Recognition of the GldM N-terminal domain by a minibinder

A tyrosine stood out at the binding site, sharing a helix with a methionine, an arginine and a lysine to form a surface that was part greasy and part charged. It belonged to the target, a gliding motility-associated GldM N-terminal domain-containing protein from Bacteroidota, which was paired here with a helical binder of 65 residues. All structures and binding outcomes described were computed, not measured.

Target sequence: MDRTAHLFCLLIMISIAACKTPSSPDEKEYYDQILEKQNTLADAIFDLNRYLEHADTAGLQRAYNKTLDYAKNSLQEIEKIGDYQGDTILLKATLSLLKVYCEVLENEIQEMIAIVKKPGEISDADDARIMRLRKNIYKKLTQAEREFVKADHHFRNLYLGAYLSNEPDTTLFEELNDSVPATP

Starting binder sequence: MTVEEMIKDVNETKLPGMNPEEIEDLMTVDGSEKLVNEEYPDASDEDKKKVIKAAMSLAQKRYFN

The tyrosine, Tyr138, faced the end of the binder's fourth helix. The rest of that helix lay against the target's Phe46, Leu172 and Leu176, while the third helix met the target's Arg50, Glu53 and His54. Each trial changed the baseline, meaning the best design so far. Changed residues are always the binder's, and the partners they touch are the target's.

The first trial combined Val29Ile and Ser57Phe. Val29, in the third helix, rested on Phe46 and Glu53, while Ser57, in the fourth, touched Leu176 and hydrogen-bonded to the Met13 backbone. With both introduced, the predicted verdict for binding was improvement. Ile29 kept a backbone hydrogen bond to Glu53 and extended its packing to Asn49 and Arg50, and Phe57 lay against Tyr138, Leu176 and Asn177. Greater nonpolar burial may have helped, though neither change could be credited alone. Both entered the baseline.

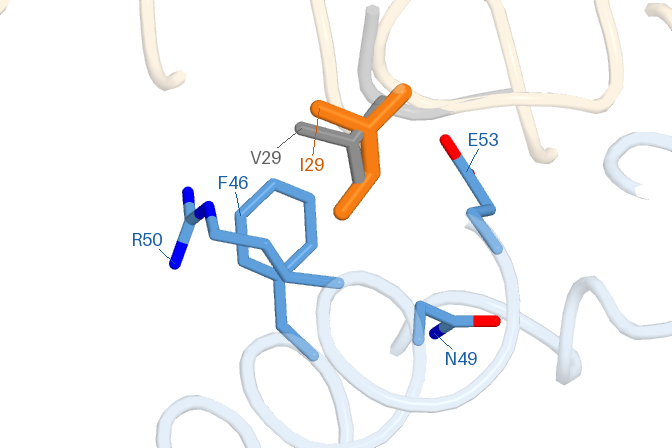
Val29Ile beside the target's Phe46, Asn49, Arg50 and Glu53, with the old side chain gray, the new one orange and target residues blue. Throughout, dashed lines are the polar contacts of just the one model drawn; the description keeps to bonds found in a majority of the models.

Phe57Ala next removed the ring that touched Tyr138, Leu176 and Asn177. When binding was assessed, the variant was predicted to hold about as strongly as the baseline. Ala57 retained only Leu176, but the binder shifted and its first helix gained packing on the target's Thr171, perhaps in compensation. The ring appeared dispensable, although the baseline kept it.

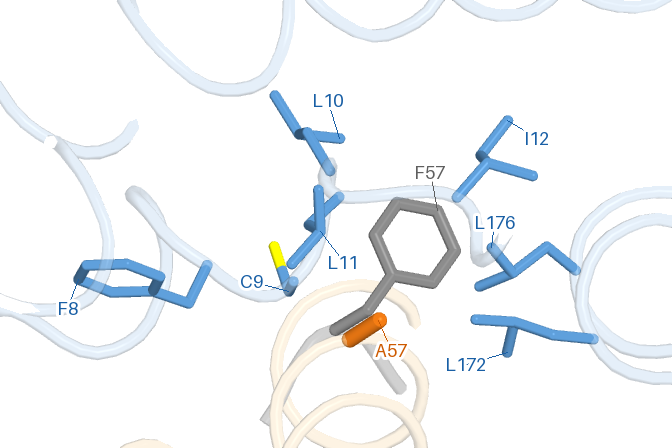
Phe57Ala with the target's Leu10, Leu172 and Leu176.

Asp25Tyr was then paired with Ile29Val. Asp25, in the second helix, formed a salt bridge with Arg3, and Ile29 lay among Phe46, Asn49, Arg50 and Glu53. What the pair did to predicted binding was leave it essentially as it was. Tyr25 found no lasting partner, while valine reached everything isoleucine had in a shifted pose. Neither the salt bridge nor the extra methyl group seemed essential.

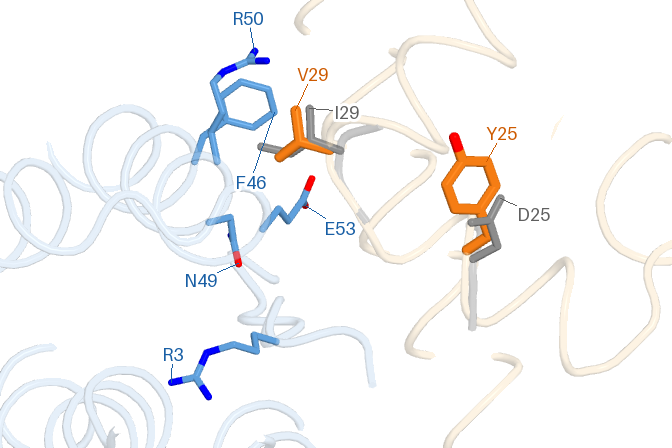
Asp25Tyr and Ile29Val with the target's Arg3, Phe46, Arg50 and Glu53.

Asp30Lys and Lys53Phe followed. Asp30 hydrogen-bonded to His54 and, through its backbone, to the similarly charged Glu53. The binder's Lys53 paired with Asp43 and rested on Phe46. This variant engaged the modelled target less strongly than the baseline did. Lys30 lost the His54 bond, and Phe53 gave up the salt bridge while adding contact with Leu11 and Met13. The lost polar bonds or the ring's bulk may have outweighed the relief of charge repulsion.

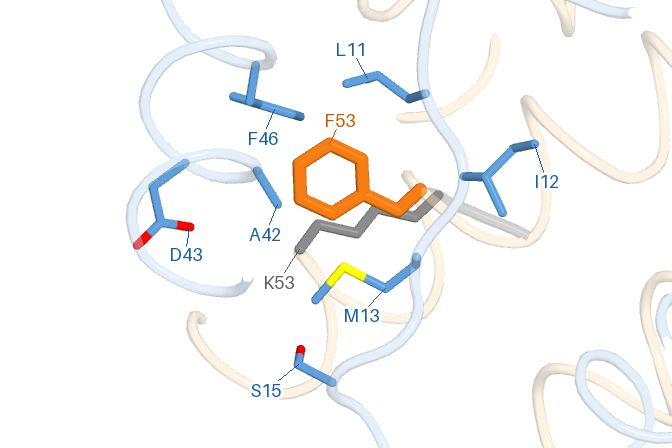
Lys53Phe with the target's Leu11, Met13, Asp43 and Phe46.

Met27Leu altered a second-helix residue that only grazed Arg134. With leucine introduced, the computed verdict was no appreciable change. Leu27 packed against Met131 and made a backbone hydrogen bond to Arg134, but these additions apparently counted for little, and methionine stayed.

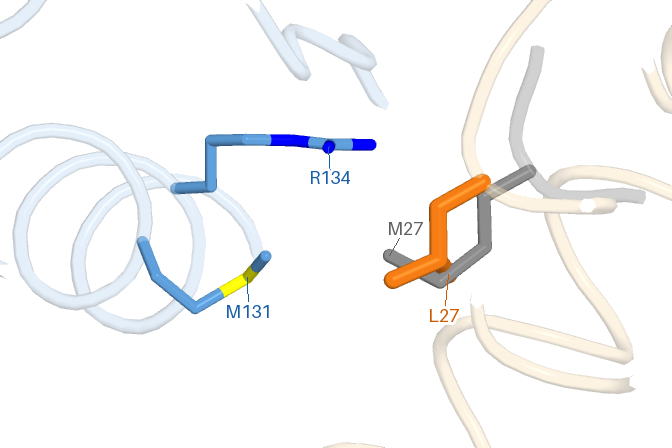
Met27Leu beside the target's Met131 and Arg134.

Asn11Phe came with Phe64Glu. Asn11, in the first helix, hydrogen-bonded to the Ser179 backbone, and Phe64, at the end of the fourth, lay against Met131, Arg134, Lys135 and Tyr138. On assessment, the variant was predicted to bind far less strongly than the baseline. Phe11 found Leu176, Ser179 and Pro181, but Glu64 lost Met131 and Arg134. Despite the positive charges nearby, a carboxylate was probably a poor substitute for a ring lying on the hydrocarbon parts of these side chains.

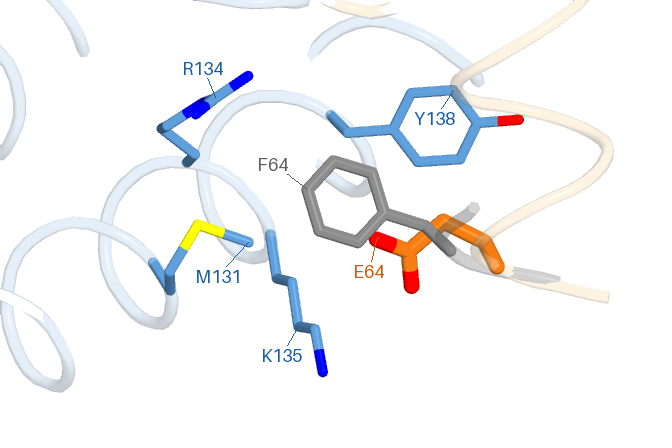
Phe64Glu among the target's Met131, Arg134, Lys135 and Tyr138.

Met27Glu and Phe64Ala replaced the methionine that brushed Arg134 and the same well-surrounded ring. Their effect on computed binding was to weaken it greatly. Glu27 gained a salt bridge with Arg134, but Ala64 touched only Tyr138, and the binder's Asn65 lost its hydrogen bond to that tyrosine. The new ion pair seemingly could not repay the lost packing.

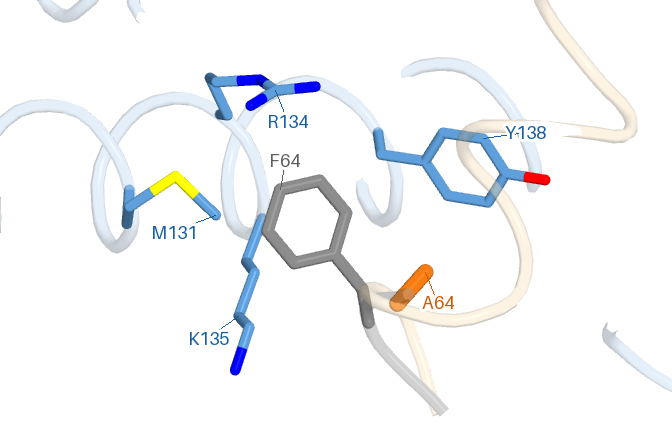
Phe64Ala with the target's Met131, Arg134, Lys135 and Tyr138.

Asn11Asp and Phe64Leu revisited the amide bonded to Ser179 and the ring beside Tyr138. The variant was predicted to engage the target much less strongly than the baseline did. Asp11 had no stable contact, and Leu64 reached Lys135 and Tyr138 but missed Met131 and Arg134. Every Phe64 replacement had come with another change, yet the shared losses suggested that this patch needed a broad, flat ring, and that hydrophobicity alone was insufficient.

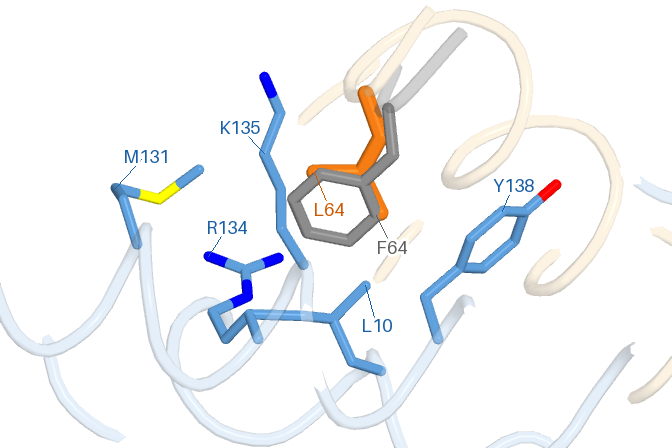
Phe64Leu with the target's Met131, Arg134, Lys135 and Tyr138.

Asn11Gln, on its own, lengthened the side chain that bonded to the Ser179 backbone. The predicted verdict was little or no change. The pose shifted and Gln11 merely skimmed Glu175. The hydrogen bond thus looked expendable, which pointed further toward Phe64 as the source of the earlier losses.

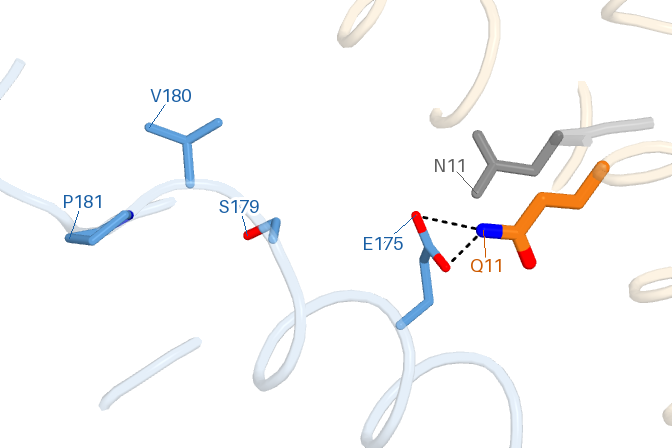
Asn11Gln near the target's Glu175 and Ser179.

Tyr63Trp enlarged a fourth-helix ring that rested on Met131. Assessed against the target, the variant was expected to bind about as strongly as the baseline. Trp63 still touched only Met131, so the larger ring presumably found little more to cover.

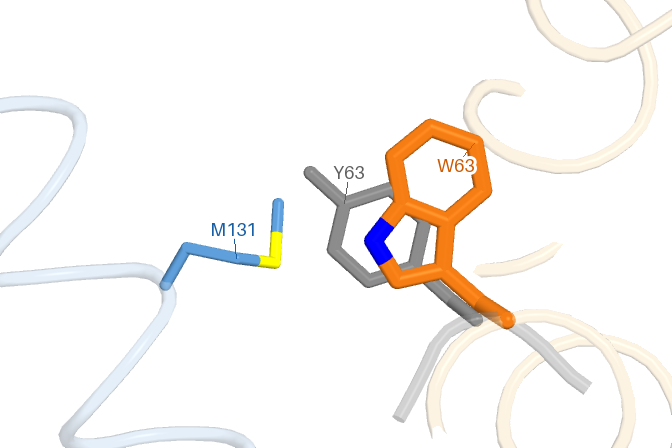
Tyr63Trp against the target's Met131.

Val3Ser was combined with Lys61His. Val3, in the first helix, had marginal contact with Leu172, while Lys61, in the fourth, packed on Tyr138 and Val180 and bonded to the Leu176 backbone. Together they left predicted binding much as it was. Ser3 made no lasting contact, and His61 lay against Tyr138, Leu176 and Val180 and hydrogen-bonded to the tyrosine. One set of interactions had plausibly been traded for an equivalent one.

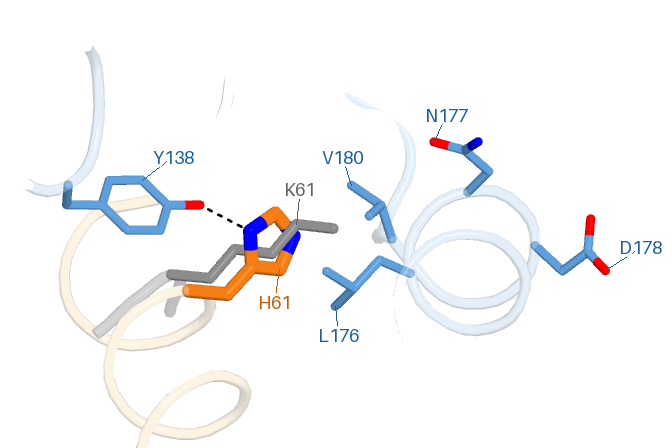
Lys61His with the target's Tyr138, Leu176 and Val180.

Gln60Arg and Arg62Asp both fell in the fourth helix. Gln60 rested on Tyr138 and hydrogen-bonded to the Leu10 backbone, whereas Arg62 only brushed Val180 and Pro181. In the model, this variant engaged the target less strongly than the baseline did. Arg60 kept Tyr138 but lost the hydrogen bond, and Asp62 had no steady partner. A longer, positive side chain may have sat poorly near the target's Arg134, though the changes were not separated.

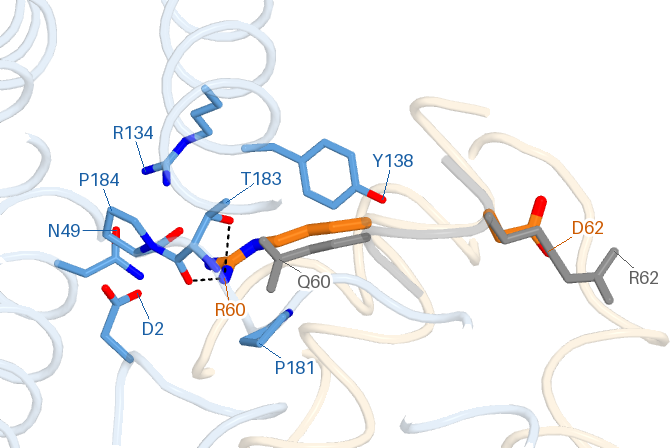
Gln60Arg and Arg62Asp with the target's Arg134, Tyr138 and Pro181.

Glu4Gln and Asp30Glu modified a first-helix residue just touching Thr170 and the acid bonded to Glu53 and His54. With these introduced, the computed verdict was no real change. Gln4 packed against Pro168, and Glu30 preserved the aspartate's contacts. Either acid seemed able to serve His54, so the baseline stood.

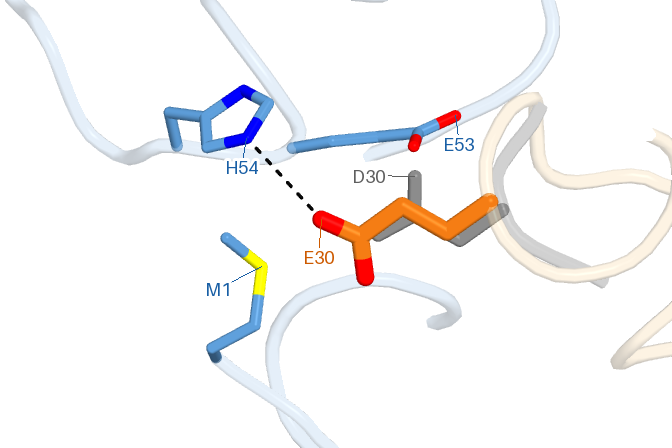
Asp30Glu beside the target's Glu53 and His54.

Glu24Tyr was tried with Gln60Arg. Glu24, in the second helix, lay against Met131, and Gln60 touched Tyr138 and Leu10. The assessment predicted far weaker binding than the baseline's. No reliable placement of the binder emerged, so contacts could not explain the result, although arginine at position 60 had now appeared in two weakened variants.

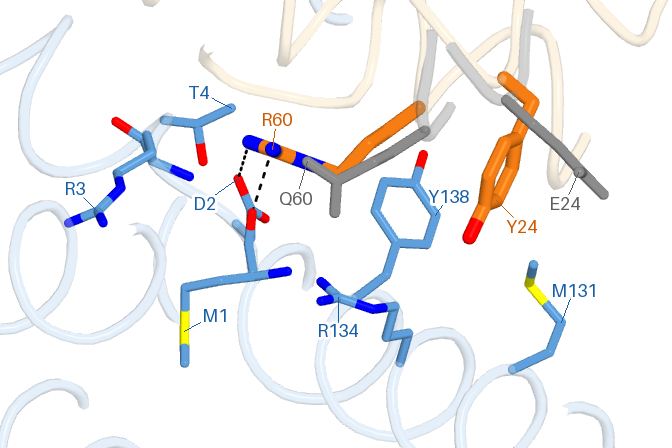
Glu24Tyr and Gln60Arg with the target's Met131, Arg134 and Tyr138.

Ala54Gly removed a fourth-helix methyl group that scarcely met Leu176. What it did to predicted binding was strengthen it. Gly54 itself only grazed Leu172, but the binder shifted so that its Glu4 hydrogen-bonded to the side chain and backbone of Thr171, and its Ile7 packed on that threonine. Glycine usually destabilizes a helix, but here the vacated space may have allowed better seating. The change was carried forward.

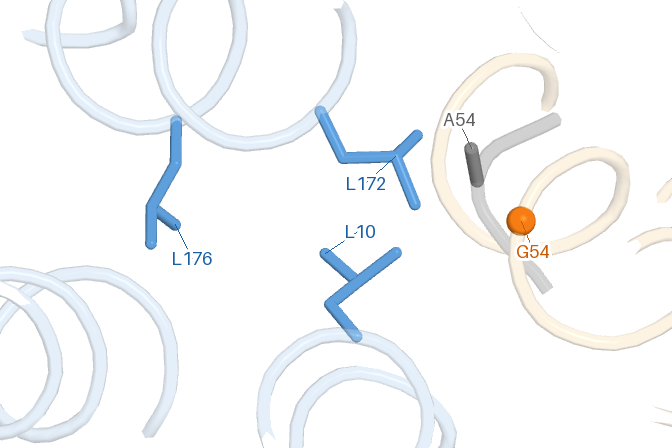
Ala54Gly near the target's Leu10, Leu172 and Leu176.

Glu4Met and Glu24Ser were made on this new baseline. Glu4 now bonded to Thr171 and lay against Thr170 and the like-charged Asp169, while Glu24 had only slight contact with Met131. The variant was predicted to engage the target less strongly than the baseline did. Met4 moved to Leu172 and Glu175, and Ser24 just reached His6. The binder's Ile7 and Asn11 also left Thr171, so loosening of the first helix from that residue was a plausible cause.

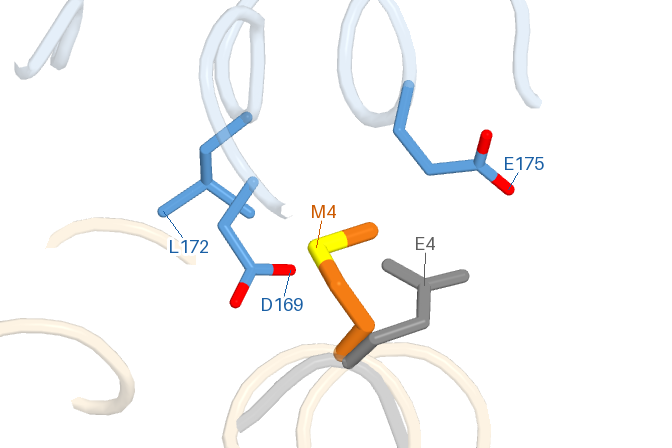
Glu4Met with the target's Asp169, Leu172 and Glu175, the old binder laid onto the new pose.

Ile29Tyr and Asp30Leu changed neighbours in the third helix. Ile29 sat among Phe46, Asn49, Arg50 and Glu53, and Asp30 now formed a salt bridge with Arg50 alongside its bonds to Glu53 and His54. The computed verdict was severe impairment. The model settled on no dependable pose, leaving the cause uncertain. Tyrosine may have been too bulky, and leucine could supply neither a salt bridge nor a side-chain hydrogen bond.

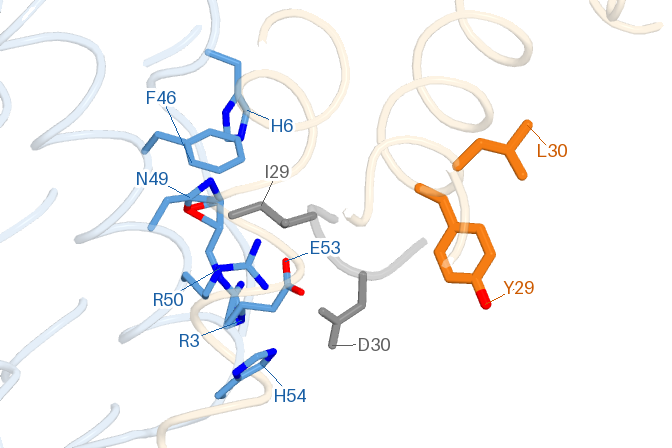
Ile29Tyr and Asp30Leu laid onto the baseline's pose, with the target's Phe46, Arg50, Glu53 and His54.

Glu24Lys was joined with Lys53Met. Glu24 lightly touched Met131, and the binder's Lys53 paired with Asp43 and rested on Phe46. On assessment, the variant was predicted to bind more strongly than the baseline. Lys24 formed a salt bridge with Asp127 and packed on Met131, while Met53 kept Phe46 without the Asp43 pairing. In the shifted pose, the binder's Met27 also engaged Arg134. The charge reversal probably suited Asp127, and flexible methionine may have fitted where phenylalanine had not, but their contributions were not isolated. Both were kept.

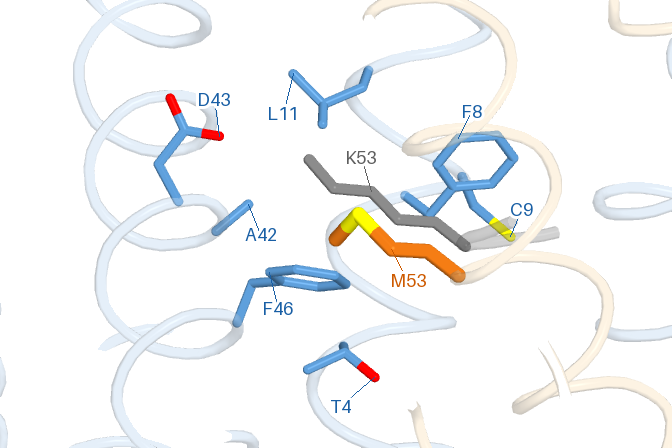
Lys53Met with the target's Asp43 and Phe46.

This variant was the best overall, carrying Glu24Lys, Val29Ile, Lys53Met, Ala54Gly and Ser57Phe. It was predicted to bind far better than the starting design, with a confidently modelled interface.

Final binder sequence: MTVEEMIKDVNETKLPGMNPEEIKDLMTIDGSEKLVNEEYPDASDEDKKKVIMGAMFLAQKRYFN

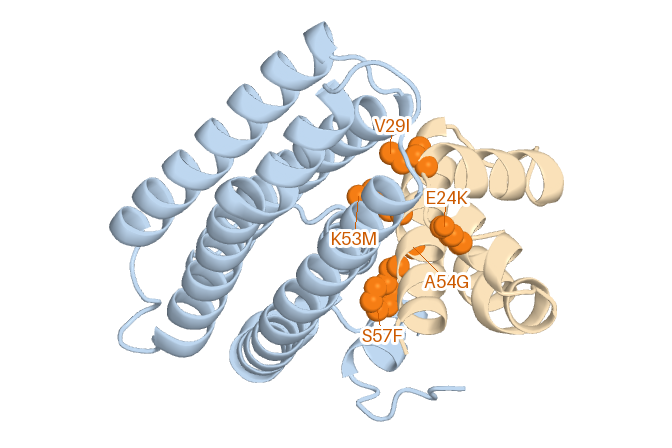
The final complex, with the target pale blue, the binder pale orange and side chains that differ from the start as orange spheres.

The predictions favored, most consistently, phenylalanine at binder position 64, spread across the target's Met131, Arg134, Lys135 and Tyr138. Around the target's Phe46 they favored moderately sized nonpolar side chains, with isoleucine or valine at binder position 29 and methionine at 53. Position 30 was best served by an acid facing Arg50 and His54, and position 24 by a lysine within reach of Asp127. Glycine at 54 was preferred to alanine, apparently letting the first helix settle near Thr171, and glutamine at 60 suited Tyr138. Positions 11, 27, 57, 61 and 63 tolerated some variation without predicted gain.

The choices to avoid, all inferred from paired changes, were a smaller or charged residue at 64, arginine at 60, bulky rings at 24, 29 or 53, loss of the acid at 30, and methionine at 4 in place of a side chain able to bond to the target's Thr171.